# Ranking variants of a minibinder against KhpA

The target is the RNA-binding protein KhpA from the Microgenomates group.

Target sequence: MKEFINYLVSLIVDNPQDVEVSERILDEKSIQYIISANEKDIGKIIGKGGKIIQAIRNIVKVLAVKHDKQVRIEVA

Starting binder sequence: SKEREKRLQKALAKQVKVFVRNVLGLPVDVENEEETAFDVFAKIEGMKGMKSKPAKIAVKVAEETRKIWE

Computed backbone of the complex, before any changes:
Amino acid sequence: MKEFINYLVSLIVDNPQDVEVSERILDEKSIQYIISANEKDIGKIIGKGGKIIQAIRNIVKVLAVKHDKQVRIEVA
Amino acid sequence: SKEREKRLQKALAKQVKVFVRNVLGLPVDVENEEETAFDVFAKIEGMKGMKSKPAKIAVKVAEETRKIWE
């Protein structure tokens, strides 16, 4: 999942080499992913009205439910 | 259950189409809620003959999403 999130974010930023996704296991079924990137790219990751980050969250959340996981996705 | 699986496939199909439309700017029919995720992946993967950068990215997104689903 971490690599998948990294791939999605890397598609939309100007500095894909600066994209990092951290994984923090909260418990047996809960995982937090933290997206960091170049400061100039953070606005692109969020998008107007949060539309881009929400599109990413929506795909990842469906995939997580398929595998009986709960996920949080945050932008640093 | 089969109902849960079907519901999740339809949800995934919708969210992938929303991503392709909203992030990649490609024309996709988000309103067809009867498509399964695999129907959507096949349609996107059929774009392999298109040489535009958004179409190539959409194909890769479909391929990677399928891997995670499985």

All structures and outcomes here are computational predictions, and none has been tested in the laboratory.

## Variant 1: E64→A

E64, in the binder's third helix, rests against the target's F4 and Y7. With alanine there, the binder is predicted to bind more tightly, and this variant becomes the parent, the best design so far and the basis for the next comparison. A64 keeps both aromatic neighbours, while binder F19 gains contact with target A55 and binder K60 with target L11. A small, helix-favoring residue probably suits these rings better than a carboxylate.

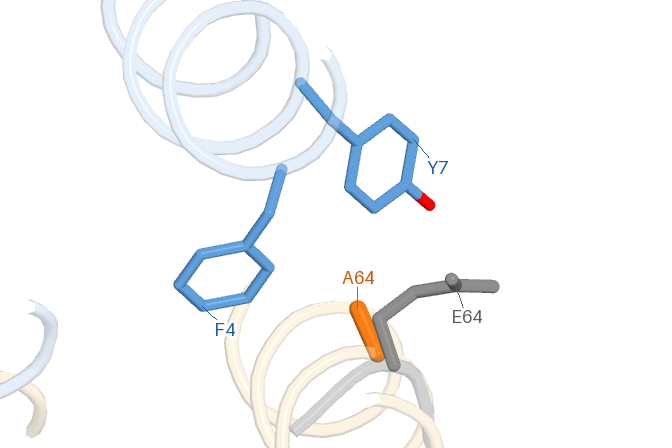
E64→A beside target F4 and Y7, with the old side chain in gray, the new one in orange and target residues in blue. Here and below, any dashes link polar atoms that lie close in one sampled model; the text goes by what most predictions agree on, which may be fewer bonds.

## Variant 2: I68→V

One turn further along, the binder's I68 touches target F4 and L63 and makes a backbone hydrogen bond to target H67. Predicted binding is tighter with valine, so the change is kept. V68 preserves these contacts and also meets target M1. A shorter side chain may let the helix settle more comfortably.

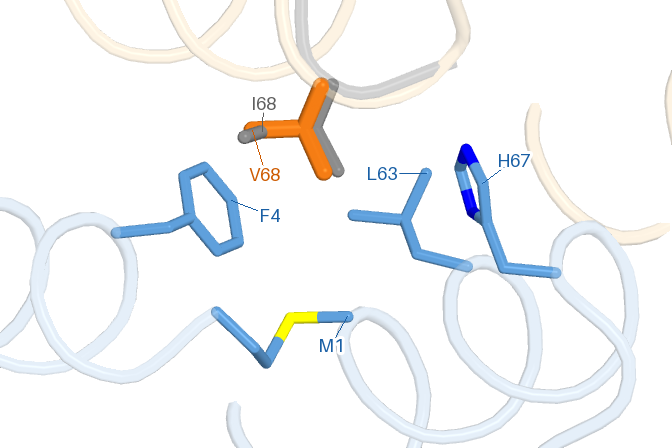
I68→V with target M1, F4, L63 and H67.

## Variant 3: W69→D

At the end of helix 3, binder W69 lies against target L63 and K66, with a backbone hydrogen bond to the latter. Aspartate leaves predicted binding about the same, and the parent stays. D69 touches both residues and trades the hydrogen bond for a salt bridge to K66, which also pairs with binder E5. Binder F19, T65 and V68 lose target L8, L63 and M1, respectively, so new charge pairing may offset lost packing.

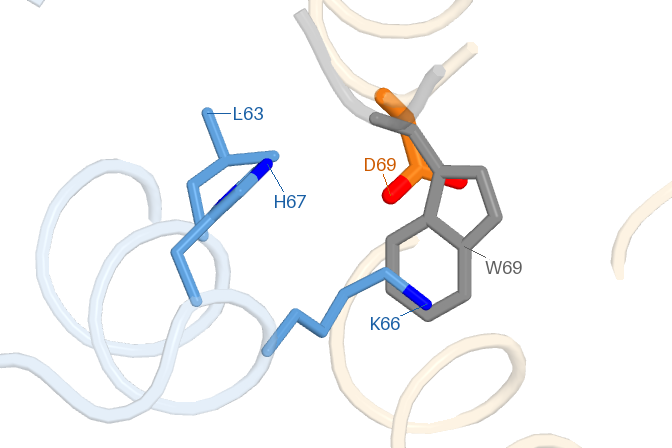
W69→D with target L63, K66 and H67.

## Variant 4: N22→M, I57→T and K60→A

In the binder's first helix, N22 touches target K51. In its third, I57 meets target L11, and K60 spans target Y7 and L11. This variant is predicted to bind much more weakly and is dropped. M22 reaches target K51 and I52, but binder V23 loses I52, T57 has no lasting contact and A60 only grazes Y7. Stripping the packing from Y7 and L11 is a plausible cause, though the three effects cannot be separated.

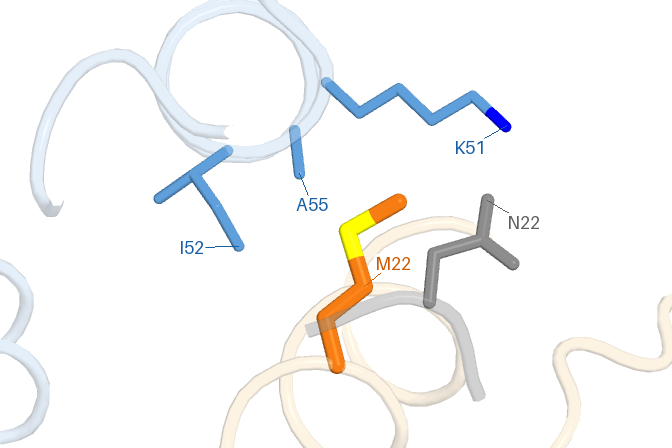
N22→M with target K51, I52 and A55.

## Variant 5: W69→Q

Glutamine now replaces the binder tryptophan that covers target L63 and K66. Modelled affinity is essentially unchanged, so W69 remains. Q69 touches only K66 and lacks the backbone hydrogen bond. As with aspartate, binder E5 pairs with K66 and the same packing is lost elsewhere. The large ring appears to be replaceable.

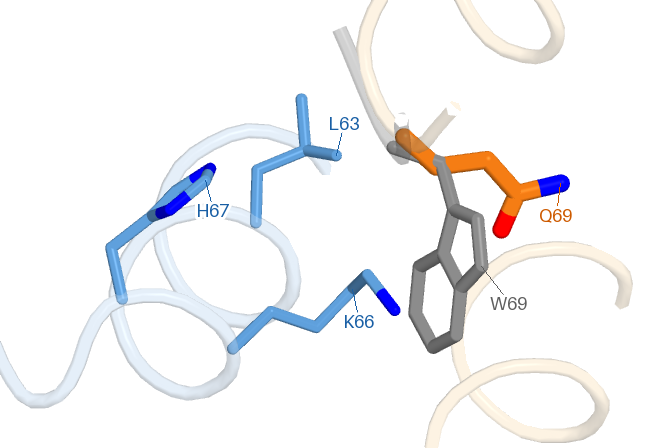
W69→Q with target L63, K66 and H67.

## Variant 6: N22→A

Binder N22, which leans on target K51, is shortened to alanine. The result is predicted to bind more weakly and is set aside. A22 hardly reaches the lysine. The asparagine may offer useful contact or polarity at this edge of the interface, which a methyl group cannot supply.

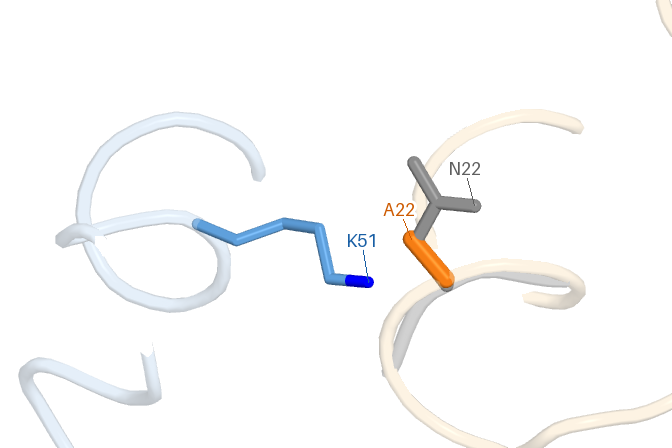
N22→A beside target K51.

## Variant 7: V68→A

The parent's V68 contacts target M1, F4 and L63, with a backbone hydrogen bond to target H67. The alanine variant is predicted to bind more tightly and becomes the parent. A68 retains only F4 and L63, and binder T65 loses L63. This thinner set of contacts does not explain the gain, although the progression from isoleucine through valine to alanine suggests that space here is limited.

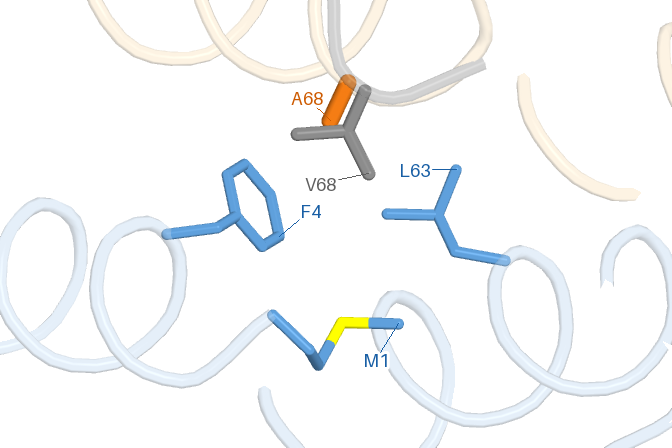
V68→A with target M1, F4 and L63.

## Variant 8: F38→E

F38 sits in the binder's second helix and makes no stable contact with the target. With glutamate, the binder is expected to bind about as tightly as before, and the parent is retained. E38 also stays off the interface, which probably explains the indifference. Binder N22 loses target K51 without evident cost, so that contact alone may not account for variant 6.

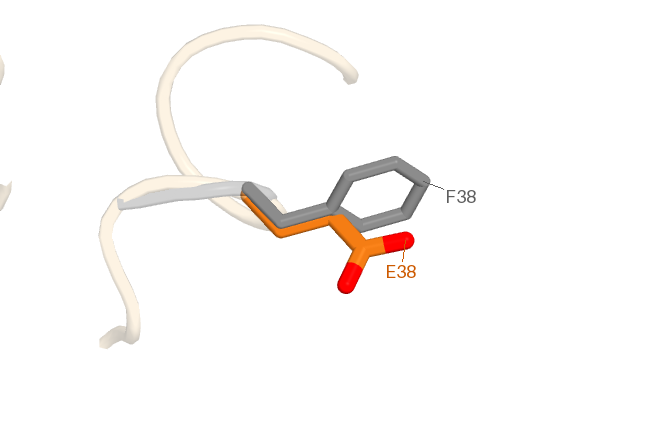
F38→E, with no target residue near enough to be drawn.

## Variant 9: V23→L

Binder V23, in helix 1, sits against target I52. Leucine adds just one carbon, yet the variant is predicted to bind far more weakly and is discarded. L23 touches target I12 and I52, while binder V16 gains target I59 and binder F19 gains target I56. More contacts need not mean a better fit: the longer side chain may push the helix out of its preferred position.

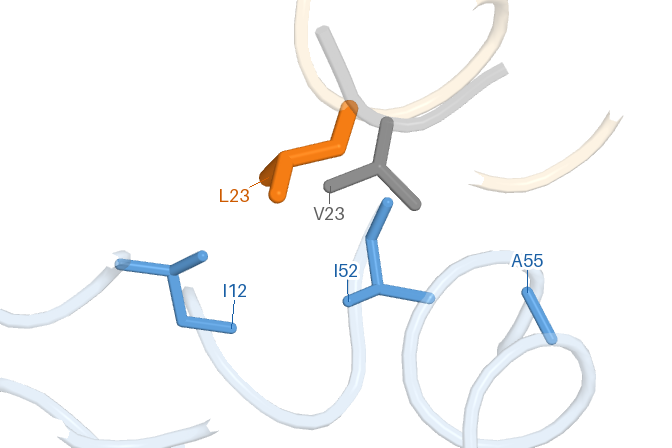
V23→L with target I12, I52 and A55.

## Variant 10: K60→G

The binder's K60 lies across target Y7 and L11. Removing its side chain weakens predicted binding, so lysine stays. G60 barely brushes Y7 and no longer meets L11. Lysine's long hydrocarbon stem can pack much like a nonpolar residue, and glycine probably both forfeits that packing and makes the helix less stable.

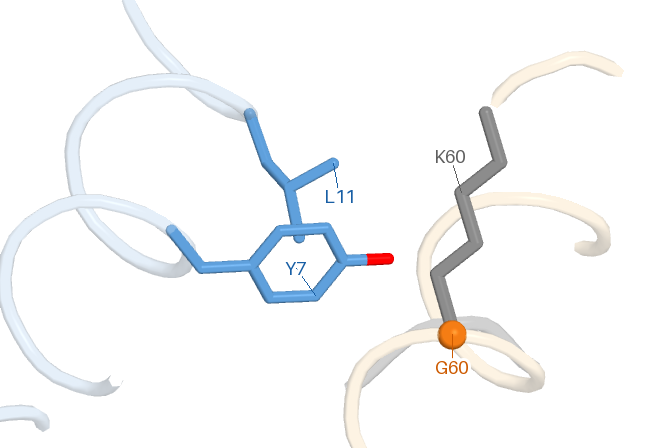
K60→G with target Y7 and L11.

## Variant 11: L8→Y, V61→L and A68→I

Binder L8 contacts target V65 and K66, binder V61 contacts the target's own L8, and binder A68 contacts target F4 and L63. Together the changes give much weaker predicted binding, and none is kept. Y8 holds the same partners, L61 only skims several target residues, and I68 adds target M1. Binder T65 shifts from F4 to L63, and binder R4 loses its hydrogen bond to target V65. Added bulk probably crowds the interface, but each change's share is unknown.

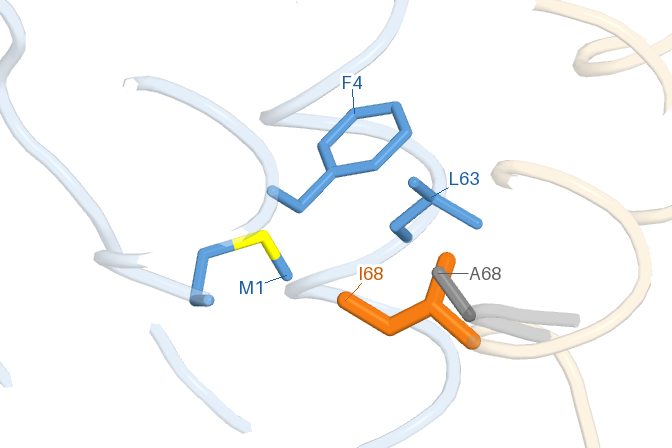
A68→I with target M1, F4 and L63.

## Variant 12: S1→D, Q15→A and W69→F

The binder's S1 has no regular target partner. Its Q15, in helix 1, touches target N58 and I59 and hydrogen-bonds to N58, while its W69 covers target L63 and K66. The combination is predicted to bind more weakly, leaving the parent in place. A15 and F69 keep their packing, but both positions lose their hydrogen bonds. Those losses may outweigh new contacts from binder E5 to target K66 and binder V16 to target I59, though no single change is isolated.

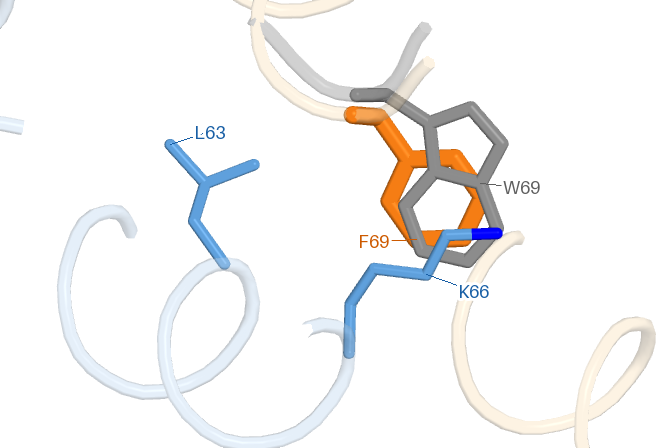
W69→F with target L63 and K66.

## Variant 13: F19→S

In the parent, F19 extends from helix 1 onto target A55 and I59. Predicted affinity falls sharply with serine, and the change is rejected. S19 scarcely reaches either residue, and binder N22 loses target K51. A small polar side chain likely leaves this hydrophobic patch poorly covered.

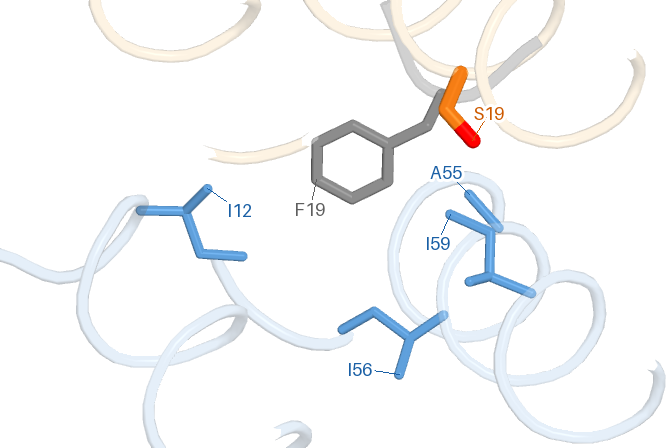
F19→S with target I12, A55, I56 and I59.

## Variant 14: Q9→S, F38→E and E70→Q

Neither Q9 in binder helix 1 nor F38 in helix 2 steadily touches the target, and the terminal E70 only grazes target K66. This variant is predicted to bind more tightly, and all three changes pass into the parent. S9 and E38 remain off the interface, while Q70 brushes target K66 and H67. Binder A68 gains a backbone hydrogen bond to H67, and binder N22 loses target K51. The new bond may help, but no one change can claim the gain, and F38→E alone was neutral.

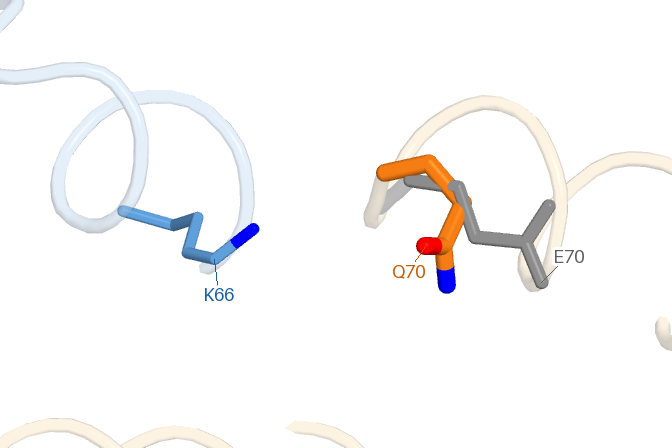
E70→Q beside target K66.

## Variant 15: N22→H, A64→I and T65→R

In this parent, N22 has no persistent target contact, A64 meets target F4 and Y7, and T65 also rests on F4. The triple variant is predicted to bind far more weakly and is not carried forward. H22 reaches target K51 and I52, and I64 keeps both rings, but R65 finds no stable partner. Binder L12 loses target V62, and binder V61 loses target L8. Larger residues near F4 may wedge the surfaces apart, although H22 could also contribute.

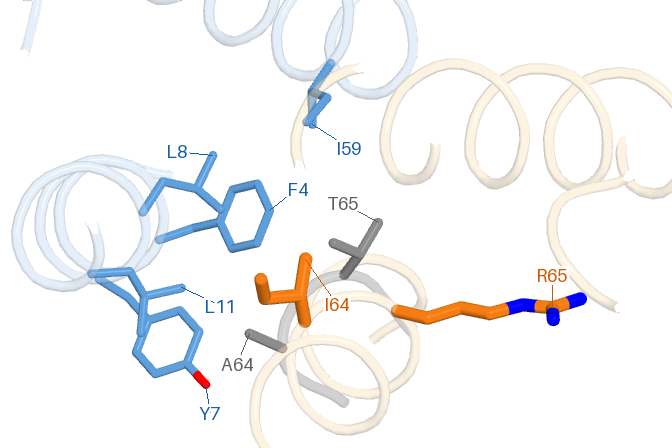
A64→I and T65→R with target F4, Y7, L8, L11 and I59.

## Variant 16: V16→L

V16, in the binder's first helix, makes only glancing contact with target I59. Leucine makes no appreciable difference to predicted binding, so valine stays. L16 touches I59 just as lightly, suggesting that the extra carbon adds little useful surface against the target.

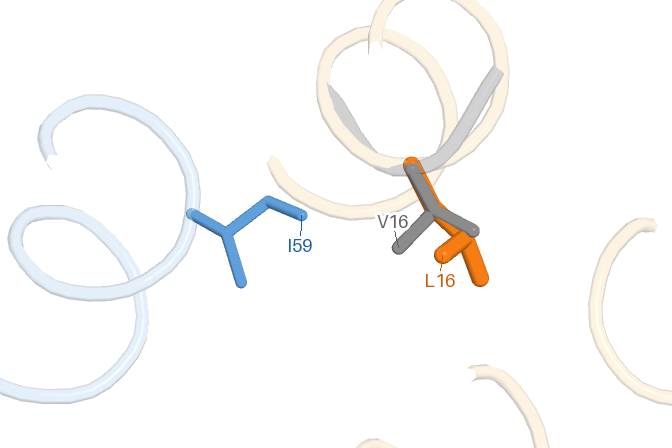
V16→L beside target I59.

## Variant 17: V23→M

The parent's V23 now contacts both I12 and I52 of the target. With methionine, the binder is predicted to bind more weakly, and valine is retained. M23 keeps both partners, binder F19 gains target I56, and binder K60 loses target Y7. As with leucine, extra length seems to disturb the fit. Methionine's flexibility may explain its smaller penalty, though the parents differ.

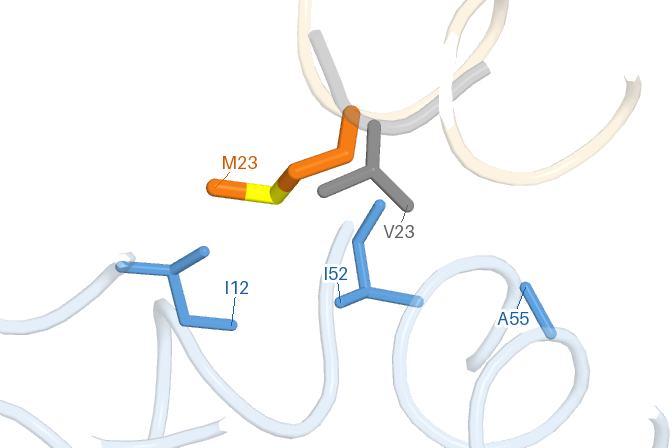
V23→M with target I12, I52 and A55.

## Variant 18: L8→P, L12→D and K60→R

Binder L8 lies on target V65 and K66, binder L12 on target V62 and L63, and binder K60 on target Y7 and L11. Computed binding is much weaker, and the parent stands. P8 and R60 make no sustained contact, and D12 keeps only V62. Binder R4 loses its bonds to target V65 and D68, and binder A11 loses V62. Proline can distort a helix and burying a charge is costly, so helix 1 is probably unseated, though R60 may share the blame.

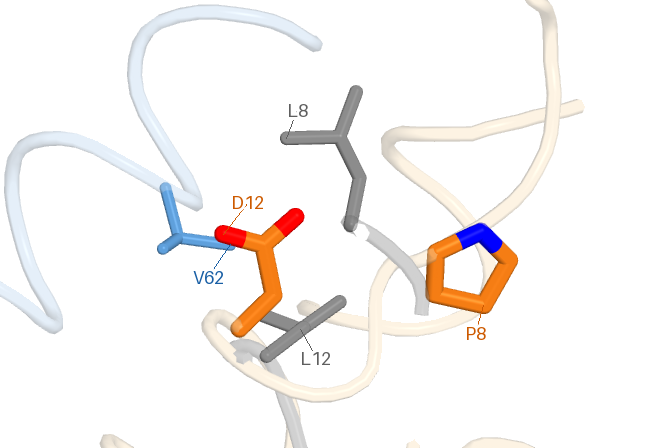
L12→D and L8→P near target V62, with the old binder laid onto the new pose.

## Variant 19: Q15→A, E34→D and W69→F

Binder Q15 contacts target N58 and I59, binder E34 occupies a loop without a steady target partner, and binder W69 contacts target L63 and K66. The variant is predicted to bind about as tightly as the parent, which is kept. A15 and F69 again preserve packing without the hydrogen bonds, and binder E5 forms a salt bridge to K66. These hydrogen bonds therefore look dispensable here. The contrast with variant 12 could reflect either the third change or the different parent.

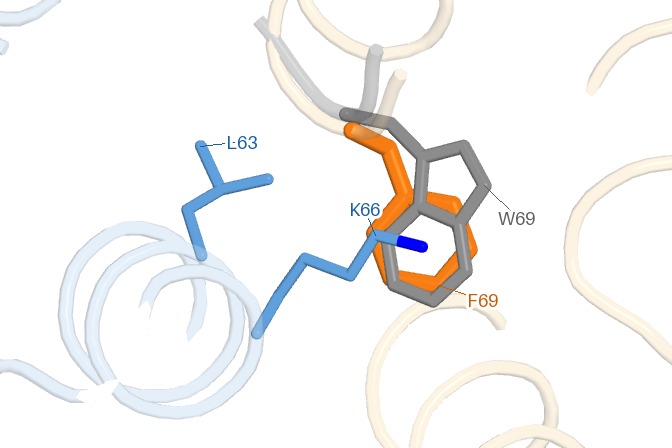
W69→F with target L63 and K66.

## The best design

Variant 14 is the best overall and is predicted to bind much more tightly than the starting design. It carries Q9→S, F38→E, E64→A, I68→A (by way of valine) and E70→Q, and its interface is modelled with confidence.

Final binder sequence: SKEREKRLSKALAKQVKVFVRNVLGLPVDVENEEETAEDVFAKIEGMKGMKSKPAKIAVKVAEATRKAWQ

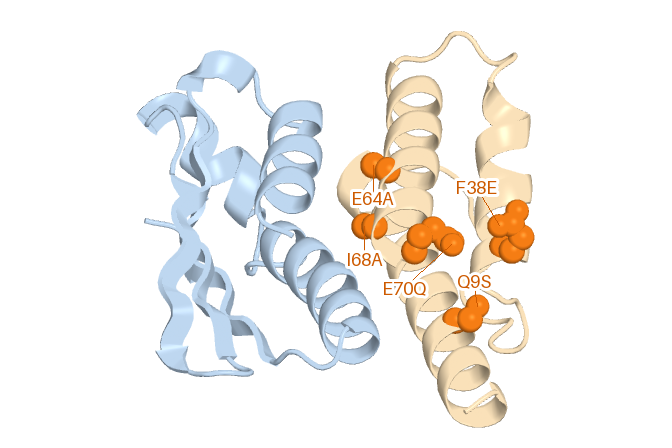
The final complex, with the target in pale blue, the binder in pale orange and side chains that differ from the start as orange spheres.

## What this target wants from a binder

The predictions favor two binder helices fitted closely against a largely hydrophobic, helical surface. On binder helix 1, nonpolar L8, A11 and L12 cover target V62, L63, V65 and K66. A large hydrophobic residue, F19, spans target L8, A55 and I59, and a compact valine at binder position 23 suits target I12 and I52. Binder R4 adds polar links to target V65 and D68, as binder Q15 does to target N58.

On binder helix 3, I57, K60 and V61 cover target Y7, L8 and L11, with position 60 apparently needing lysine's reach. Near target F4, small side chains are favored: alanine at binder positions 64 and 68, alongside T65. Binder position 69 tolerates quite different residues, and positions 16 and 38 are indifferent to the single changes tried.

The predictions argue against lengthening binder V23 or cutting back F19, N22 or K60. Combined changes also warn, less specifically, against bulk near target F4 and against proline or charge in place of the interface leucines of helix 1. Fit appears to matter more than the number of neighbours a side chain can reach.